User: The target is the DUF6504 domain-containing protein from Bacillota bacterium.

Target sequence: MVEKIDEPVDVMAAFFGGRLVPRLFKWHGRRYAVKEVTSMWTDLEGQFRRYFYAVTTDAPNLYELVFSTKDLRWLLIKIYFD

Starting nanobody, numbered sequentially like the target: EVQLQASGGGLVQAGGSLRLSCAASGRTARIVTLAWFRQAPGKEREFVTAIDFIRETTSYTDSVKGRFTISRDNAKNTVYLEMNSLKPEDTAVYYCATVTNSLNLNIYNEGDYDYWGQGTQVTVSS

Computed backbone of the complex, before any changes:
């Protein structure tokens, strides 16, 4: 199952090896430590690149995050569940 | 932690159609890619098609383009392979396989897939 969220989130991210990698996100007062990035891709919104990440946490779900270079903000856009 | 069950094989005349199913169970939320491979008698197992669950993209080997369609029913945790205009050279055991991390995935390489279903036999008579 997939649920569309499209909500702002606070993200702690790092640059390693020339790549932006999310490490932790906060959503609805709860902190989620990123265990694994399992997919990454980009697209363009006008002239501004967006960076997409599918991530796992301790929860059994998969979380889809996006970083926009237009406004330098993160969204949680989808959650995948059993 | 993912179990796959492939089904829908059978005997069909050349030019006919079949639909294969791959039902997933267990920890299915983290599946990122599902592929079909096939193995004809006396040949190595080869890539047929794949679907990326996250990017929602599909890939096909050249010999099946325009004849085969891979699709997903999210509600049933099932992936389908619609096979049309079947030829005797499509005769093979068909396997579905998945992976939960696609960052270093070569979709064509069977060794990169972590979970495999039992095969289902497709036989196309002339």
């Amino acid at each position: 199952m997939v649920e569309k969220i499209d909500e702002p989130v606070d993200v702690m991210a790092a640059f390693f090896g020339g790549r932006l990698v999310p490490r932790l996100f906060k959503w609805h007062g709860r902190r989620y430590a990123v265990k694994e990035v399992t997919s990454m891709w980009t697209d363009l919104e006008g002239q501004f690149r967006r960076y997409f990440y599918a991530v796992t946490t301790d929860a059994p779900n998969l979380y889809e995050l996006v970083f926009s270079t237009k406004d330098l903000r993160w969204l949680l856009i989808k959650i995948y569940f059993d | 932690e993912v179990q796959l069950q492939a089904s829908g094989g059978g005997l069909v005349q050349a030019g006919g159609s079949l639909r294969l199913s791959c039902a997933a169970s267990g920890r299915t939320a983290r599946i990122v890619t599902l592929a079909w491979f096939r193995q004809a008698p006396g040949k190595e197992r080869e890539f047929v098609t794949a679907i990326d669950f996250i990017r929602e993209t599909t890939s096909y080997t050249d010999s099946v383009k325009g004849r085969f369609t891979i699709s997903r029913d999210n509600a049933k945790n099932t992936v389908y392979l619609e096979m049309n205009s079947l030829k005797p050279e499509d005769t093979a055991v068909y396997y579905c396989a998945t992976v939960t991390n696609s960052l270093n995935l070569n979709i064509y390489n069977e060794g990169d897939y972590d979970y495999w279903g039992q095969g289902t036999q497709v036989t196309v008579s002339s």

All structures and binding outcomes here are computed predictions, not measurements.

How does the binder change Arg27→Tyr alter the interaction?

Model: The predicted interaction is greatly diminished. Arg27, in CDR1, only grazes the target's Pro60 and Asp82, yet tyrosine leaves no reliable pose. Losing a positive charge near the acidic Asp82 may be the cost.

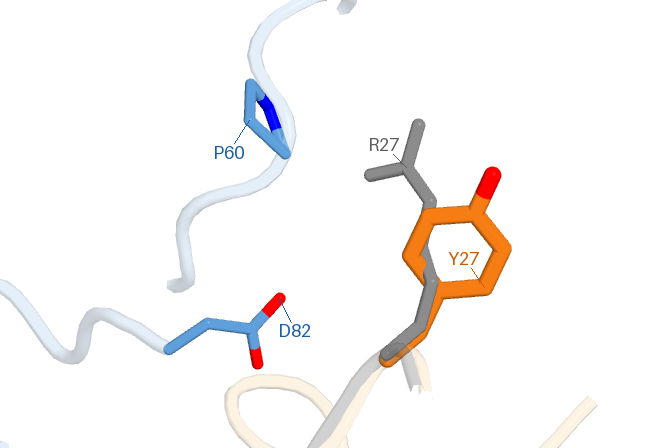
Arg27→Tyr beside target Pro60 and Asp82, with the old side chain gray, the new one orange and target residues blue. Each close-up shows one of several predicted models, with close polar atoms joined by dashes; the text goes by what most predictions agree on, which may be fewer bonds.

User: If I introduce Leu103→Ser, what happens to binding?

Model: Predicted binding decreases. Leu103, in CDR3, lies along the target strand from Val37 to Met40. Serine offers only a hydrogen bond to Val37's backbone, apparently a poor trade for that packing.

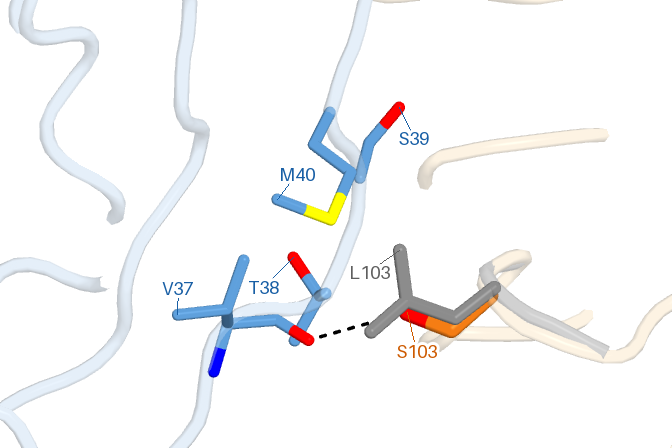
Leu103→Ser with target Val37 through Met40.

User: What's the verdict on Arg30→Ser?

Model: Unfavorable, with weaker predicted binding. Arg30, in CDR1, rests against the target's Thr56 and Pro60 and hydrogen-bonds to the backbone of Thr57 and Ala59. Serine keeps none of this, probably being too short. The binder's Asn101 gains a hydrogen bond to the target's Val37 backbone, evidently without compensating.

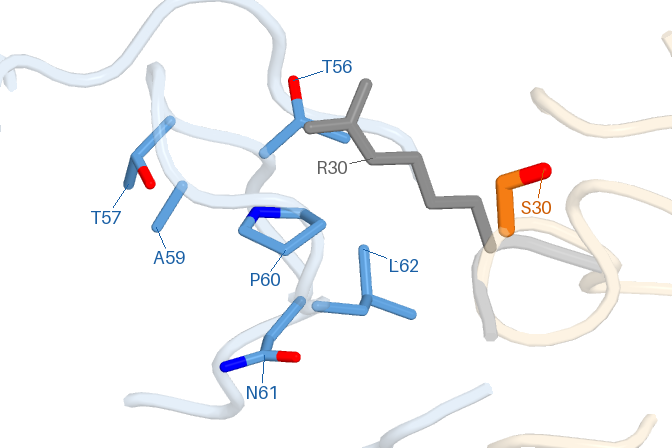
Arg30→Ser with target Thr56, Thr57 and Ala59 through Leu62.

User: How does Arg30→Ala affect the interaction?

Model: It is sharply diminished in the model. Alanine also loses arginine's packing and hydrogen bonds, suggesting that this position needs reach. The contacts don't settle why it fares worse than serine.

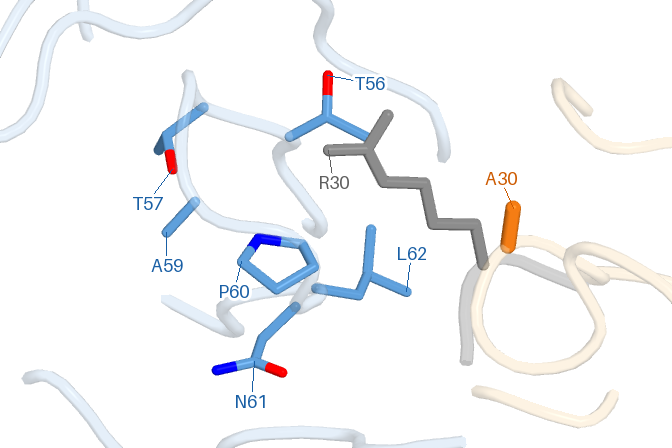
Arg30→Ala with target Thr56, Thr57 and Ala59 through Leu62.

User: What happens with Arg30→His?

Model: Predicted binding increases, making this the new baseline. Histidine still touches the target's Thr56 and hydrogen-bonds to Pro60's backbone in place of Thr57 and Ala59. Its ring may supply enough reach with less flexibility than arginine.

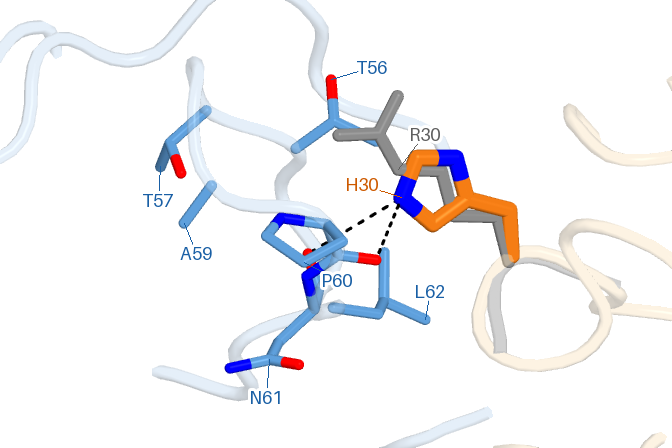
Arg30→His with target Thr56, Thr57 and Ala59 through Leu62.

User: What's the verdict on Asn101→Leu?

Model: Strongly unfavorable for predicted binding, with no dependable pose. Asn101, in CDR3, hydrogen-bonds to the target's Glu36 and Val37 backbone while leaning on Thr38. Leucine is similar in size but lacks the amide, so those polar contacts probably matter.

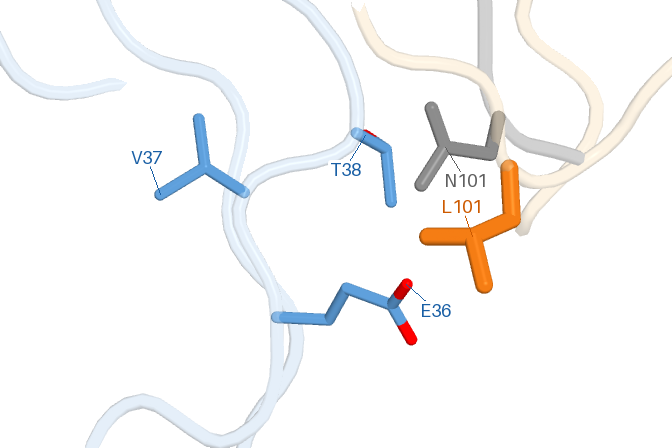
Asn101→Leu with target Glu36, Val37 and Thr38.

User: How does Thr100→Asn alter the interaction?

Model: The predicted interaction is enhanced, and Asn100 joins the baseline. Both residues merely brush the target's Thr38, so the contacts don't explain the gain.

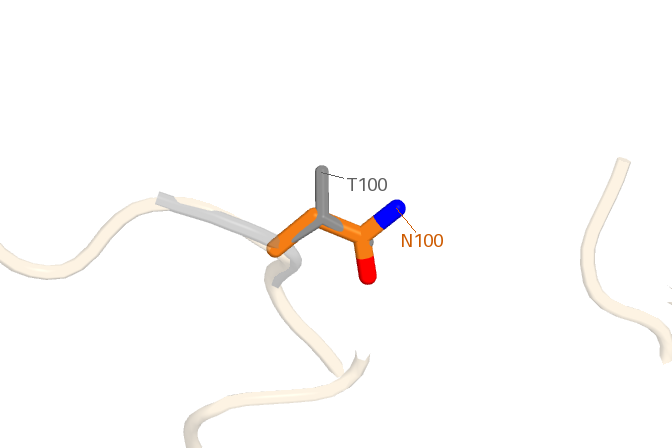
Thr100→Asn, with no target residue near enough to draw.

User: Suppose I introduce Asp112→Ser?

Model: Predicted binding stays about the same, and the baseline keeps Asp112. Neither side chain at this CDR3 position makes lasting contact with the target.

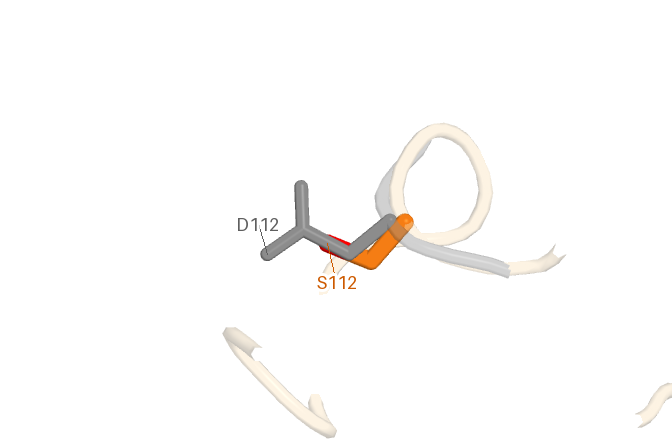
Asp112→Ser, with no target residue near enough to draw.

User: What's the verdict on a round combining Val32→Ile, Ile54→Val and Gly111→Ser?

Model: Favorable: predicted binding improves, and all three enter the baseline. In CDR1, the longer Ile32 settles against the target's Thr38 and Ser39, which valine hardly reached. In CDR2, Val54 keeps the target's Trp41 and Tyr80 but gives up Leu62. Position 111 stays off the interface, and the binder's Leu103 loses the target's Val37. This round alone can't assign the credit.

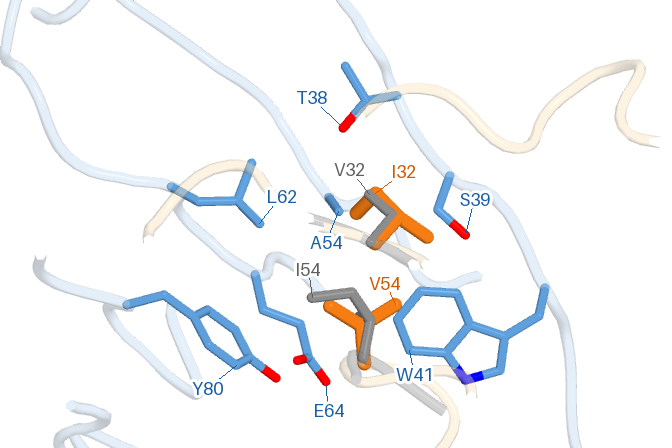
Ile54→Val and Val32→Ile with target residues including Thr38, Ser39, Trp41 and Tyr80.

User: How do Val54→Ile, Glu56→Asp and Ser102→Gly together affect the interaction?

Model: It is greatly diminished in the prediction. Ile54 retains the target's Trp41 and Tyr80, but the shorter Asp56 loses glutamate's salt bridge to the target's Lys78. Gly102 keeps the backbone pairing with the target's Thr38 while dropping serine's other hydrogen bonds to Thr38 and Ser39.

Elsewhere, the binder's Thr28 gains a hydrogen bond to the target's Asp82, Arg27 loses the salt bridge it makes there in the baseline, and Ile32 slips off the target's Ser39. The lost polar contacts are plausible causes, though none is isolated.

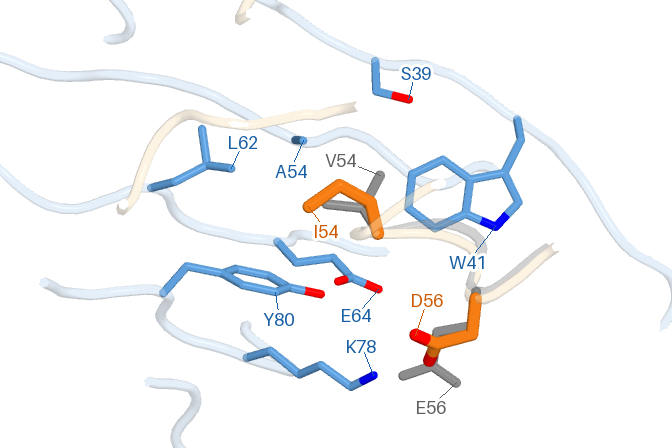
Val54→Ile and Glu56→Asp with target residues including Trp41, Lys78 and Tyr80.

User: What happens to binding with Val54→Tyr?

Model: Predicted binding falls steeply, and no credible pose emerges. Valine nestles against the target's aromatic Trp41 and Tyr80, where a tyrosine ring probably lacks room.

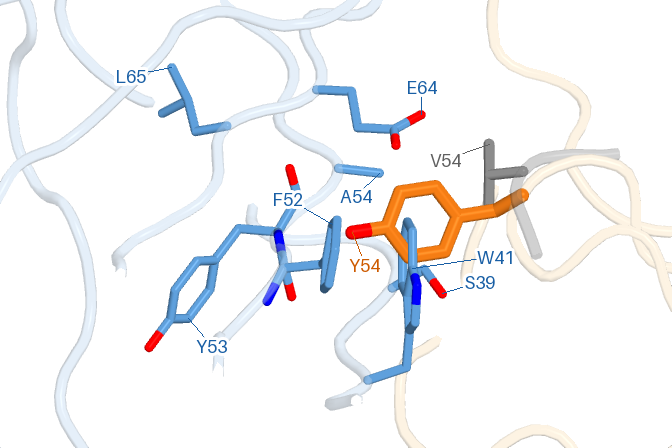
Val54→Tyr overlaid on the baseline pose, with target residues including Ser39, Trp41 and Glu64.

User: What's the verdict on Arg27→Tyr, Glu56→Ser and Ser102→Thr?

Model: Very unfavorable for predicted binding, with no reliable pose. Arg27 and Glu56 can no longer form salt bridges to the target's Asp82 and Lys78, and threonine adds a methyl where serine bonds to the target's Thr38 and Ser39. Tyr27 was damaging alone earlier, so the other changes can't be judged.

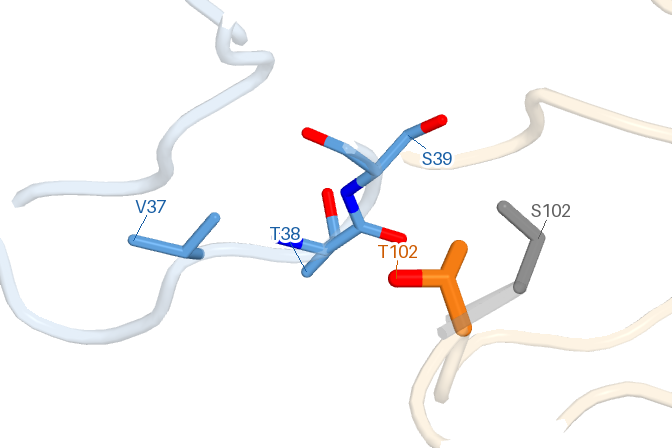
Ser102→Thr overlaid on the baseline pose, with target Val37, Thr38 and Ser39.

User: How do Arg27→Met, Ala29→Phe and Phe53→Met alter the interaction?

Model: The modelled interaction is severely diminished, and the placement becomes uncertain. Methionine lacks Arg27's charge for the target's Asp82. Ala29 sits against the target's Phe81 and Asp82, where a ring could crowd its backbone hydrogen bond to Asp82. Phe53 only skims the target's Tyr80. Any of these changes could contribute.

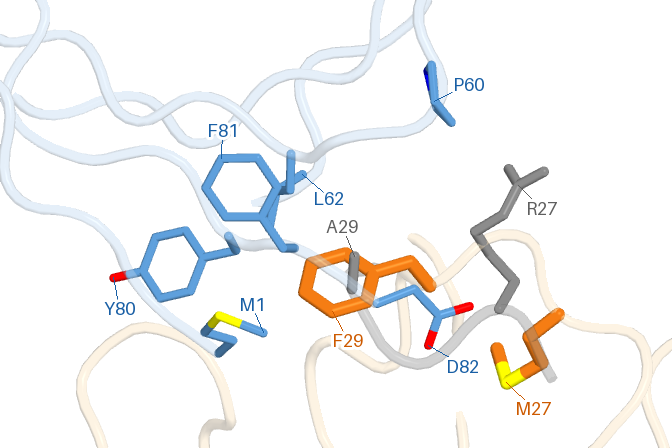
Ala29→Phe and Arg27→Met with target residues including Pro60, Phe81 and Asp82.

User: If I introduce Thr28→Val, what happens?

Model: Predicted binding drops sharply. Thr28's backbone hydrogen-bonds to the target's Asp82, whereas valine scarcely meets it. Since valine has the same backbone, the hydroxyl may help position the loop or suit these polar surroundings.

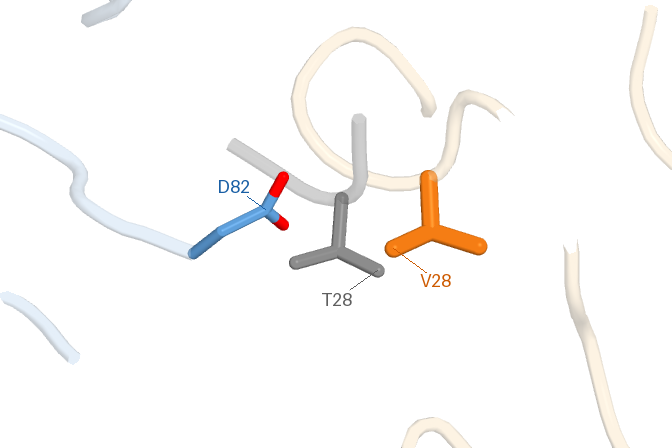
Thr28→Val beside target Asp82.

User: What's the verdict on Phe53→Tyr, Asn100→Ser and Asn101→Met?

Model: Unfavorable, with much weaker predicted binding and no trustworthy pose. Phe53 and Asn100 have only glancing contact with the target's Tyr80 and Thr38, respectively. Methionine can't reproduce Asn101's hydrogen bond to the target's Glu36, which echoes the leucine result without proving the cause.

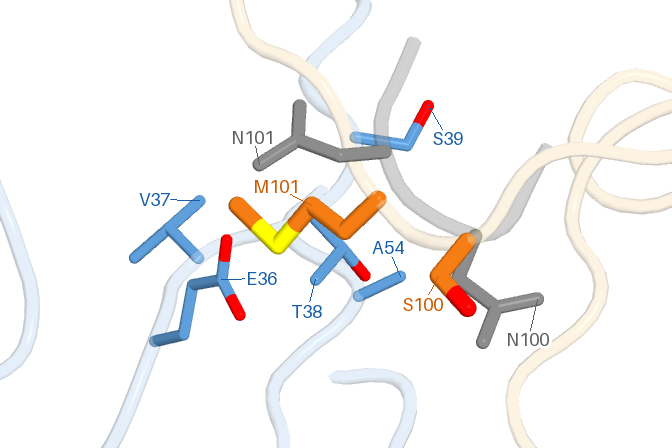
Asn101→Met and Asn100→Ser overlaid on the baseline pose, with target residues including Glu36 and Thr38.

User: How do Phe53→Ser, Arg55→His and Asn101→Asp affect the interaction?

Model: It is greatly diminished in the model, which finds no convincing pose. Aspartate would put a negative charge beside the target's Glu36, histidine may not match Arg55's packing against the target's Trp41, and serine removes Phe53's ring near the target's Tyr80. Their effects can't be separated.

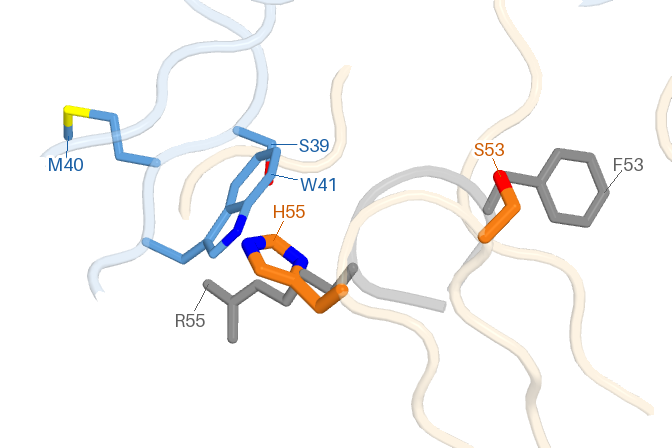
Arg55→His and Phe53→Ser overlaid on the baseline pose, with target Ser39, Met40 and Trp41.

User: What happens with Val54→Ile alone?

Model: Predicted binding decreases, even though isoleucine keeps the target's Trp41 and Tyr80 and regains Leu62. Extra contact is therefore no guarantee of improvement. Together with the tyrosine result, this suggests a tight site that suits the smaller valine.

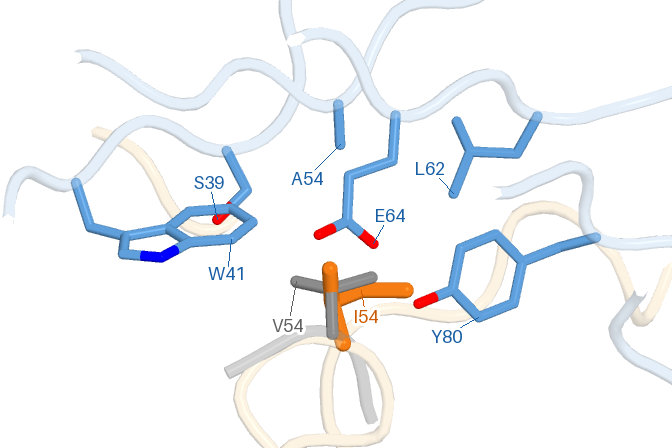
Val54→Ile with target residues including Trp41, Leu62 and Tyr80.

User: What's the verdict on Arg27→His, Ala29→Tyr and Val54→Asn?

Model: Strongly unfavorable for predicted binding, with no settled pose. Histidine is unlikely to keep Arg27's salt bridge to the target's Asp82, tyrosine adds bulk by the target's Phe81, and asparagine brings a polar amide to the target's Trp41 and Tyr80. No single change can be blamed.

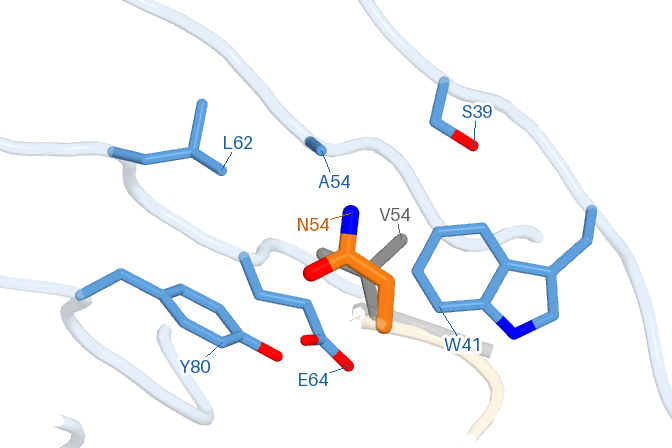
Val54→Asn overlaid on the baseline pose, with target residues including Trp41, Leu62 and Tyr80.

User: Which design is best overall?

Model: The baseline carrying Arg30→His, Val32→Ile, Ile54→Val, Thr100→Asn and Gly111→Ser. It is predicted to bind far better than the start, with a confidently modelled interface.

Its sequence: EVQLQASGGGLVQAGGSLRLSCAASGRTAHIITLAWFRQAPGKEREFVTAIDFVRETTSYTDSVKGRFTISRDNAKNTVYLEMNSLKPEDTAVYYCATVNNSLNLNIYNESDYDYWGQGTQVTVSS

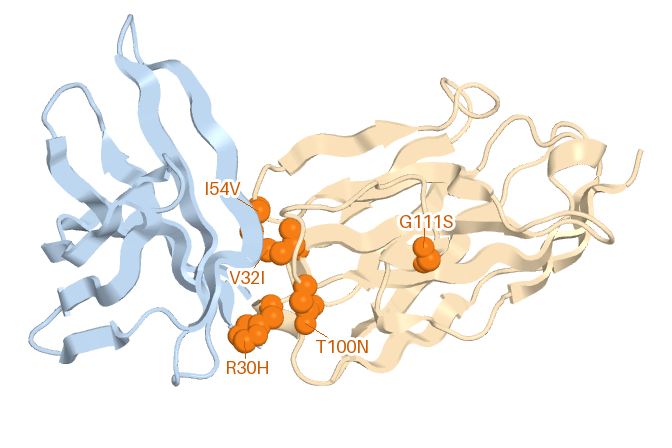
The final complex, with the target pale blue, the binder pale orange and side chains that differ from the start as orange spheres.

User: What does this target want from a binder?

Model: Around the target's Phe81 and Asp82, the predictions favor a positive Arg27, a hydroxyl-bearing Thr28 and probably a small Ala29. His30 suits the target's Thr56 and the backbone of Pro60 and Asn61.

Along the target strand from Glu36 to Met40, they favor a neutral, hydrogen-bonding Asn101 and a hydrophobic Leu103. At the target's Trp41 and Tyr80, they favor a compact, nonpolar Val54. Asn100 also helps, for no evident reason.

The binder's Ile32 and Ser102 meet the target's Thr38 and Ser39, Arg55 meets Trp41, and Glu56 pairs with Lys78. These look worth keeping, though they were changed only in combinations.

The predictions argue against tyrosine at binder position 27, very small side chains at 30, anything bulkier than valine at 54, nonpolar replacements for Thr28 or Asn101, and trading Leu103's packing for a small polar group.